The target was a BLUF domain-containing protein from Paracoccus.

Target sequence: MYLRPNGQSARRDRQMNTQAGTLRASTAGQLVSVLYRSHALLSRDAFEASGAPAQFAANNRLRGITGYLHIEDGMFYQHLEGEAGAIGPLWNAIAADPRHRDVTEIGGGAIATRRFDRWAMGYNASDHRSLFDWTARSGLSLKGRHYAQVLTAFLEYASAGARVPA

Starting nanobody, numbered sequentially: QVQLQESGGGLVQPGGSLRLSCAASGRTISNYAMSWFRQAPGKEREFVAVALRGGRLTFYADSVQGRFTVSRDDAKNTVYLQMNSLKPEDTAVYYCAIAILEPGGDLYDYWGQGTQVTVSS

Modelled complex:
Amino acid sequence: MYLRPNGQSARRDRQMNTQAGTLRASTAGQLVSVLYRSHALLSRDAFEASGAPAQFAANNRLRGITGYLHIEDGMFYQHLEGEAGAIGPLWNAIAADPRHRDVTEIGGGAIATRRFDRWAMGYNASDHRSLFDWTARSGLSLKGRHYAQVLTAFLEYASAGARVPA
Amino acid sequence: QVQLQESGGGLVQPGGSLRLSCAASGRTISNYAMSWFRQAPGKEREFVAVALRGGRLTFYADSVQGRFTVSRDDAKNTVYLQMNSLKPEDTAVYYCAIAILEPGGDLYDYWGQGTQVTVSS
Repeated sequence: MYLRPNGQSARRDRQMNTQAGTLRASTAGQLVSVLYRSHALLSRDAFEASGAPAQFAANNRLRGITGYLHIEDGMFYQHLEGEAGAIGPLWNAIAADPRHRDVTEIGGGAIATRRFDRWAMGYNASDHRSLFDWTARSGLSLKGRHYAQVLTAFLEYASAGARVPA
Repeated sequence: QVQLQESGGGLVQPGGSLRLSCAASGRTISNYAMSWFRQAPGKEREFVAVALRGGRLTFYADSVQGRFTVSRDDAKNTVYLQMNSLKPEDTAVYYCAIAILEPGGDLYDYWGQGTQVTVSS
């Protein structure tokens, strides 16, 4: 039996989806990642005080999504991993979130394994790990065709407390 | 509020091709991910493909990777599923879905009525 297809008020549509909940959809598919940046519209302290990290983690756990979020100099940088069917709804939510603007997709695609499987939503707990300091010390560039790979490597470093790459 | 209408289903022999369309009305889809799901008799509805906003990133279920291509034409408010090298296990009702992700809701809020695809000798 079909779920209700029509656009109705959020409450009516929610109720119809709930009533059809026994007709559940599987999101199983290839494992994928999306990497983005955006202009933050609040400070890191305000972001943490809002409860957003816990809220994001709870939502991501329910949806099988892992990742890491870095905040620096008024920018969000985030790597997200999950099954392809779950990433769509998350991307819509990210694009609509009022805590940032100018959401810019840096990269994405199929991945073989998760890089951040310890976190439903990790975030930088310390101001000591700077993307720009790290790239300067490492001789890496955030320009050109390797930008996504360099940013991902930094997010791994930030998440693990790893040594500065040689 | 959005209404989704699939079309393009039918009977096809193994190895054949079909192209499904999903026309949206009531809302512009350009800022939303659009997905295809399918449901065979007695099975749960399963994910097939998603086109993220702008159509630059697309992802697929493992069972259809390399055979199906999802695309979108935001000017026509329509999403497509090109299905090549069809197999009997692709037999299902195919649905398009949009995730607006309203508070307290499921991953996908709105669904089309479905179109039947039958792959048979």

All structures and binding outcomes here were predicted by computer, and none was measured.

## Design 1

Three binder mutations came together: valine 50 to tryptophan, phenylalanine 59 to methionine and leucine 107 to methionine. Val50 had touched the target's Ala84, Phe59 its Val32, Val34, Ala84 and Gly109, and Leu107 its Arg63 and Pro89. The design was predicted to bind far worse than the start and had no reliable pose. Tryptophan may have been too bulky, though no mutation was tested alone.

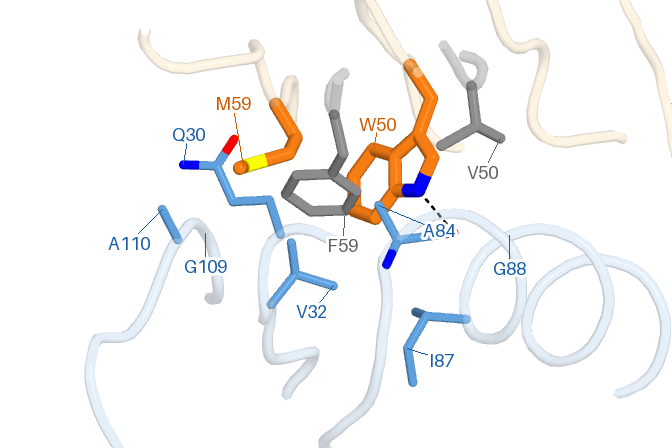
Phenylalanine 59 to methionine and valine 50 to tryptophan (old side chains gray, new orange) near the target's Val32, Ala84 and Gly109 (blue). Here and below, any dashes link polar atoms that lie close in one sampled model; a bond that most other predictions lack is treated as absent in the text.

## Design 2

The mutation was alanine 33 to glutamine. This CDR1 alanine had rested on the target's Gly88, its backbone hydrogen-bonded to Asn92. Predicted binding was far worse, with no dependable placement. A methyl group against a helix glycine probably left little spare room.

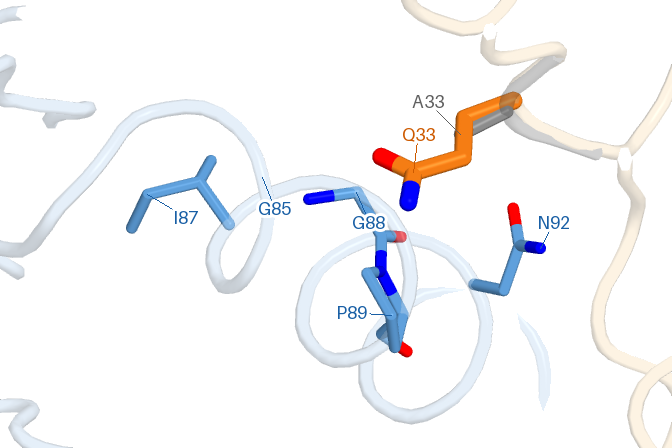
Alanine 33 to glutamine, overlaid near the target's Gly88 and Asn92.

## Design 3

CDR3 received alanine 99 to lysine, glycine 105 to phenylalanine and aspartate 109 to threonine. Ala99 had met the target's Pro89 and Asn92, Gly105 had no lasting partner, and Asp109 had grazed Arg14. The design was predicted to bind far worse, and its pose was uncertain. Burying lysine's charge against proline was one possible cause.

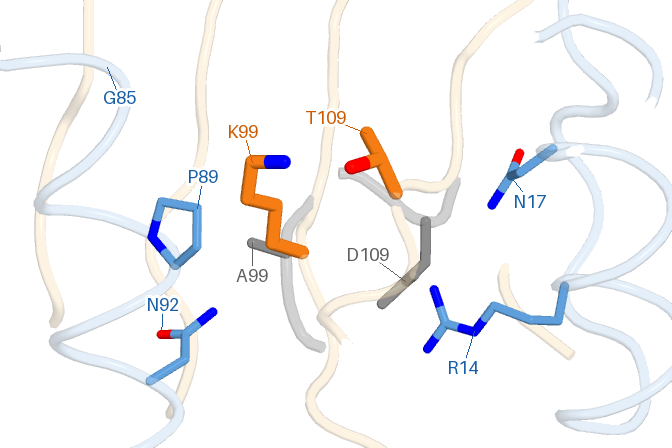
Alanine 99 to lysine and aspartate 109 to threonine, overlaid near the target's Arg14, Pro89 and Asn92.

## Design 4

This design combined leucine 52 to tyrosine, glycine 104 to arginine and aspartate 106 to leucine. Leu52, in CDR2, had lain against the target's Ile87 and Trp91, Gly104 had been free, and Asp106 had brushed Arg14. It was predicted to bind far worse and could not be placed reliably. Tyrosine may have crowded a leucine-sized space.

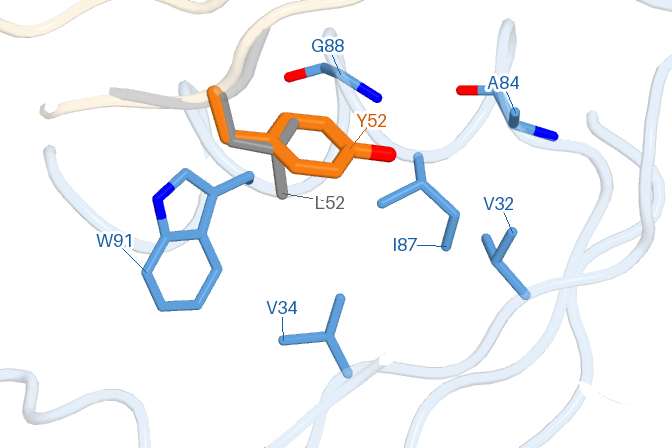
Leucine 52 to tyrosine, overlaid near the target's Ile87 and Trp91.

## Design 5

The mutations were asparagine 31 to aspartate, phenylalanine 59 to leucine and proline 103 to lysine. Asn31 had skimmed the target's Asn92, Phe59 had covered the patch around Val32 and Val34, and Pro103 had no regular contact. Binding was predicted to be far worse, with no trustworthy pose. Losing the ring's broad nonpolar face was a plausible contributor.

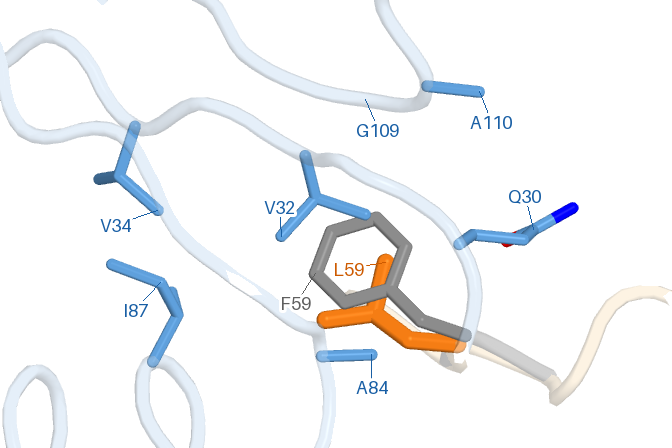
Phenylalanine 59 to leucine near the target's Val32, Val34 and Ala84.

## Design 6

Alanine 33 to leucine revisited the contact with the target's Gly88 and Asn92. The design was predicted to bind far worse and found no convincing pose. Since leucine is nonpolar, size seemed a likelier obstacle than polarity.

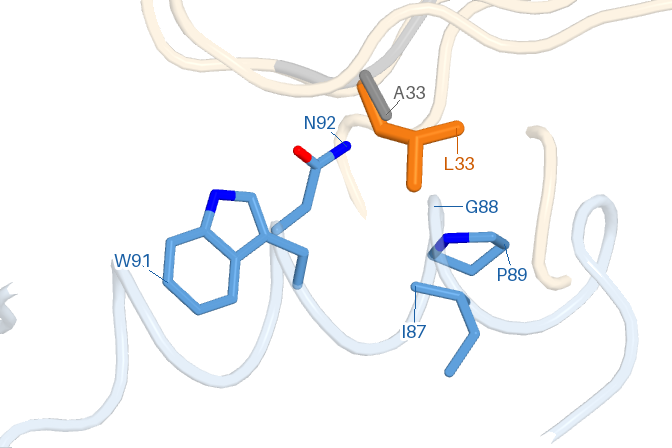
Alanine 33 to leucine, overlaid near the target's Gly88 and Asn92.

## Design 7

Alanine 33 to lysine, opposite the target's Gly88, accompanied aspartate 106 to threonine and tyrosine 108 to asparagine. Asp106 had grazed the target's Arg14, while Tyr108 had touched Pro89 and hydrogen-bonded to the Gly85 backbone. Predicted binding was far worse, and the placement doubtful. Crowding at position 33 could alone have explained this.

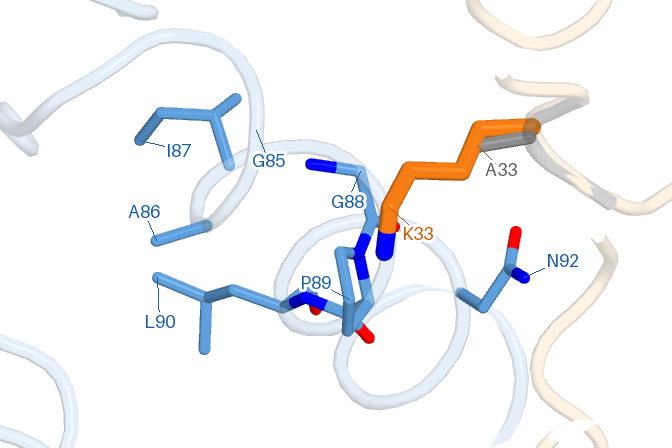
Alanine 33 to lysine, overlaid near the target's Gly88, Pro89 and Asn92.

## Design 8

Alanine 33 to glutamate put an acid opposite the target's Gly88. It was predicted to bind far worse, without a reliable pose. Polar, nonpolar and charged replacements had fared alike, suggesting that all were too large.

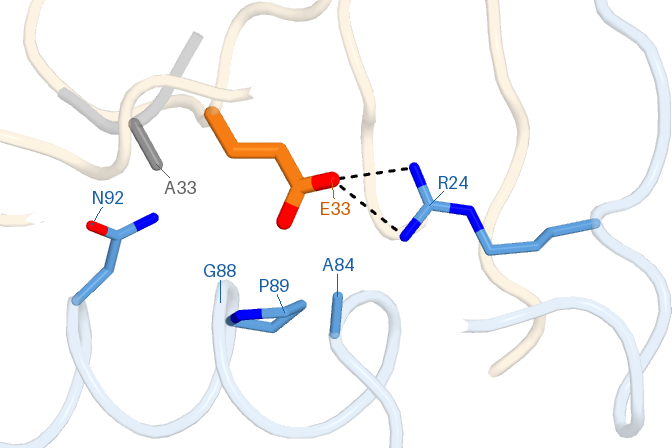
Alanine 33 to glutamate near the target's Gly88 and Asn92.

## Design 9

Glycine 105 to leucine altered a CDR3 residue with no lasting target contact. The design was predicted to bind about as well as the start, which remained the best design so far. The pose moved and the binder's Leu101 left the target's Ala93. Leu105 found no partner, so it probably had little to contribute.

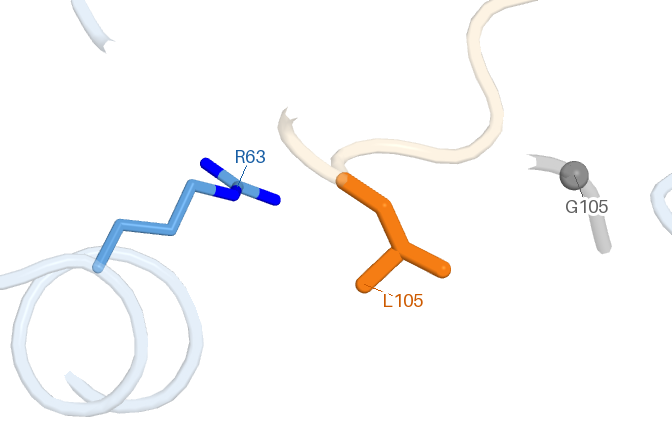
Glycine 105 to leucine near the target's Arg63, with the earlier binder overlaid.

## Design 10

Leucine 57 to phenylalanine came with glycine 105 to asparagine and aspartate 109 to proline. Leu57, in CDR2, had touched the target's Val34, Glu105 and Gly108, Gly105 had been free, and Asp109 had brushed Arg14. The design was predicted to bind worse. In a shifted pose, Phe57 traded Val34 for Gly107, while Asn105 and Pro109 had no steady partners. The ring may have fitted these strands less well, or proline may have strained the loop.

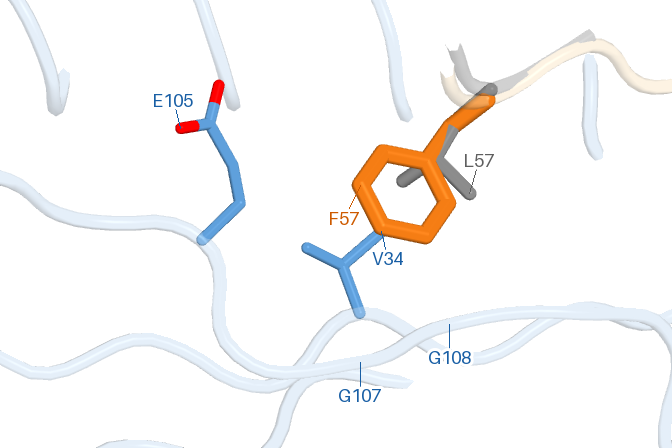
Leucine 57 to phenylalanine near the target's Val34, Glu105, Gly107 and Gly108.

## Design 11

Glutamate 102 to histidine changed a CDR3 residue that had only grazed the target's Ala10. This design was predicted to bind far better and became the best design so far. The binder repositioned, and His102 took over the target's Ala93 from Leu101. The binder's Arg45 gained Leu23, while its Arg53 stopped packing against Trp91 and Ala95. A largely neutral ring probably suited this helix surface better than a carboxylate, which is costly to strip of water.

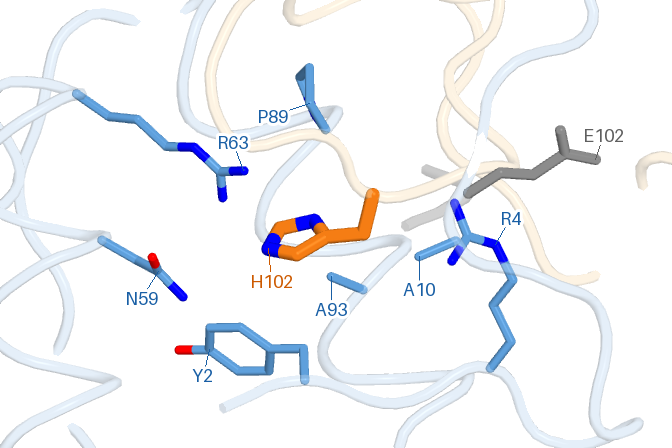
Glutamate 102 to histidine near the target's Ala10, Arg63 and Ala93.

## Design 12

With His102 retained, leucine 52 to lysine altered a contact with the target's Trp91. Predicted binding was far worse, and no pose was dependable. This nonpolar site apparently needed leucine's compact shape or lack of charge.

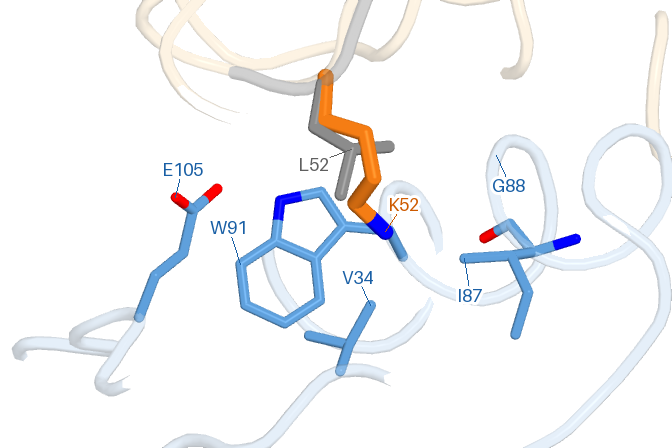
Leucine 52 to lysine, overlaid near the target's Val34, Ile87 and Trp91.

## Design 13

Aspartate 109 to serine replaced a residue that now lightly touched the target's Ala20. The design was predicted to bind better and became the best design so far. Ser109 had no steady contact, but the pose shifted. The binder's Leu101 reached the target's Ala96 and its Tyr60 gained a hydrogen bond to Gln30, while Leu107 left Arg63 and Tyr108 left Gly85 and Pro89. These exchanges did not clearly explain the gain.

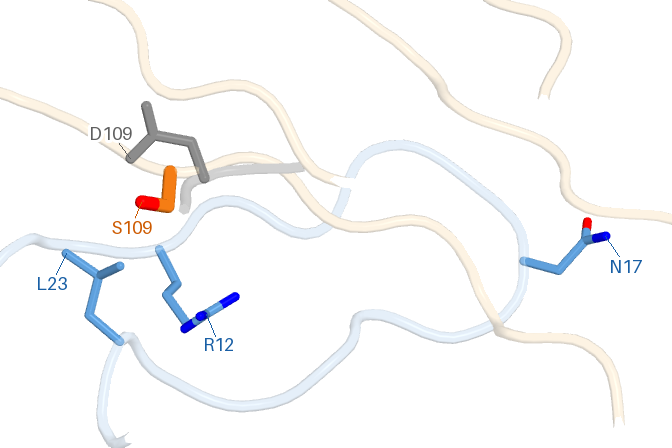
Aspartate 109 to serine near the target's Arg12, Asn17 and Leu23.

## Design 14

On the His102 and Ser109 background came phenylalanine 59 to tryptophan, leucine 101 to tryptophan and serine 109 to methionine. Phe59 had covered the target's Val32 patch, now including Ile87, Leu101 had touched Ala96, and Ser109 had been free. The design was predicted to bind far worse. Yet Trp59 kept its partners, Trp101 added the target's Ala93 and Pro98, and Met109 reached Pro89. The pose moved and the binder's Leu57 lost Val34, so the added bulk may have disturbed the overall fit.

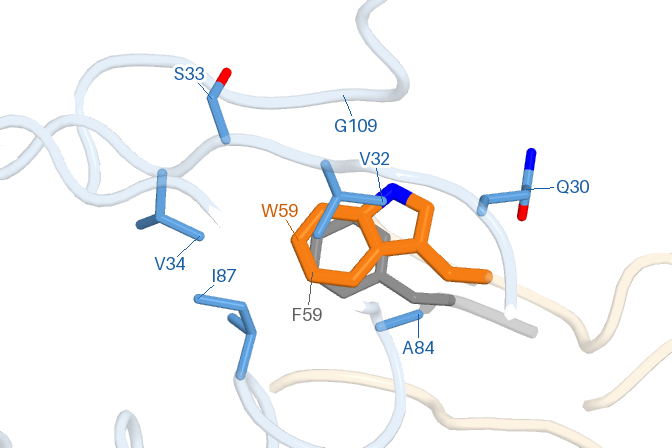
Phenylalanine 59 to tryptophan near the target's Val32, Val34, Ala84 and Ile87.

## Design 15

The mutations were tyrosine 32 to threonine, leucine 52 to tryptophan and glycine 105 to threonine. Tyr32 had leaned on the target's Asn92, Leu52 on Val34 and Trp91, and Gly105 had skimmed Leu3 and Arg4. Binding was predicted to be far worse, with an unresolved pose. Overfilling position 52 was a likely contributor.

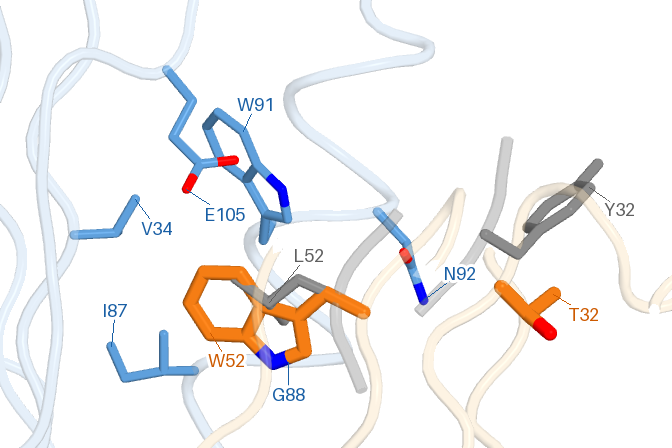
Leucine 52 to tryptophan and tyrosine 32 to threonine near the target's Val34, Trp91 and Asn92.

## Design 16

Tyrosine 108 to glutamate removed a ring that now lay against the target's Arg11. Predicted binding was essentially unchanged, and the mutation was not kept. Glu108 formed no lasting contact, suggesting that the Arg11 interaction had mattered little.

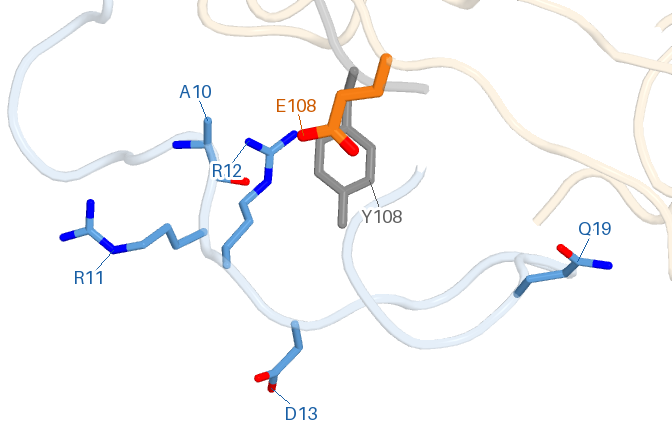
Tyrosine 108 to glutamate near the target's Arg11, Arg12 and Gln19.

## Design 17

Tyrosine 110 to histidine changed a CDR3 residue without a steady target partner. The design was predicted to bind far worse. His110 also had none, but the pose shifted. The binder's Leu107 and Tyr108 regained their original contacts, while Phe59 lost the target's Ile87 and Leu101 lost Ala96. Tyrosine may have supported the loop's shape.

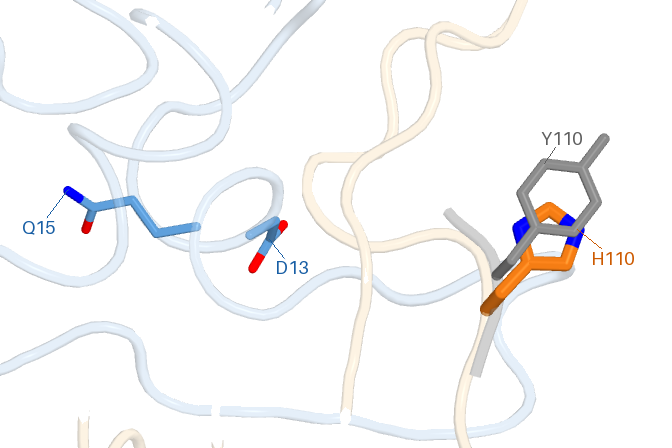
Tyrosine 110 to histidine near the target's Asp13 and Gln15.

## Design 18

Arginine 53 to tryptophan joined alanine 99 to leucine and glycine 105 to proline. Arg53 had hydrogen-bonded to the target's Val103 backbone, Ala99 had met Pro89 and Asn92, and Gly105 had grazed Leu3 and Arg4. The design was predicted to bind better, and all three mutations were kept.

In the new pose, Trp53 lay against the target's Trp91, Ala95 and Val103 and hydrogen-bonded with Trp91. Leu99 added Leu23, and the Pro105 backbone bonded to Arg63. The binder's Arg56 lost a salt bridge to the target's Glu105. Broader nonpolar packing and a stiffer loop may have outweighed that loss, though no single mutation could be credited.

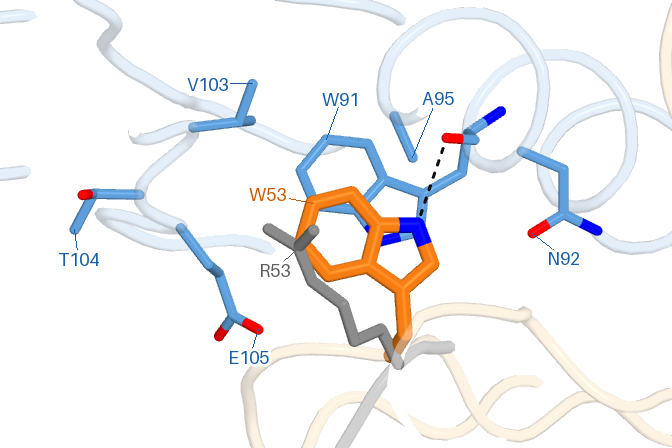
Arginine 53 to tryptophan near the target's Trp91, Ala95 and Val103.

## What the target asked of a binder

Design 18 was the best overall, carrying Trp53, Leu99, His102, Pro105 and Ser109. It was predicted to bind far better than the start, with a confidently modelled interface.

Its sequence: QVQLQESGGGLVQPGGSLRLSCAASGRTISNYAMSWFRQAPGKEREFVAVALWGGRLTFYADSVQGRFTVSRDDAKNTVYLQMNSLKPEDTAVYYCAILILHPGPDLYSYWGQGTQVTVSS

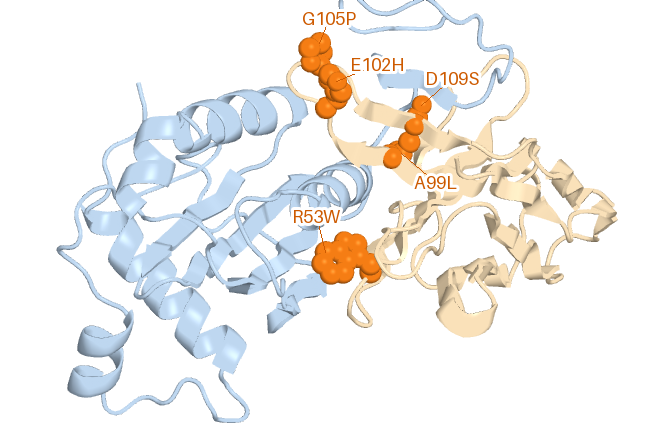
The final complex, with the target pale blue, the binder pale orange and the mutated side chains as orange spheres.

The predictions favored close, mostly nonpolar packing against the target's helix from Ala84 to Ala95 and the neighboring strands. The binder supplied little Ala33 against Gly88, Leu52 and Trp53 against Trp91, Leu57 and Phe59 over Val34, and Leu99, Leu101 and Leu107 around Pro89. Backbone hydrogen bonds from framework Arg45, Phe47 and Tyr60 held the target's Ser26 and Gln30, while CDR3 bonded to Arg63 and along Asn17 to Thr22.

The clearest predicted gains came from histidine at binder position 102 and serine at 109, each replacing an acid. Positions 105 and 108 tolerated some change. The predictions argued against enlarging Ala33, putting lysine at 52 or putting histidine at 110. Evidence from combined mutations also favored avoiding aromatic rings at 52 and leaving Phe59 in place.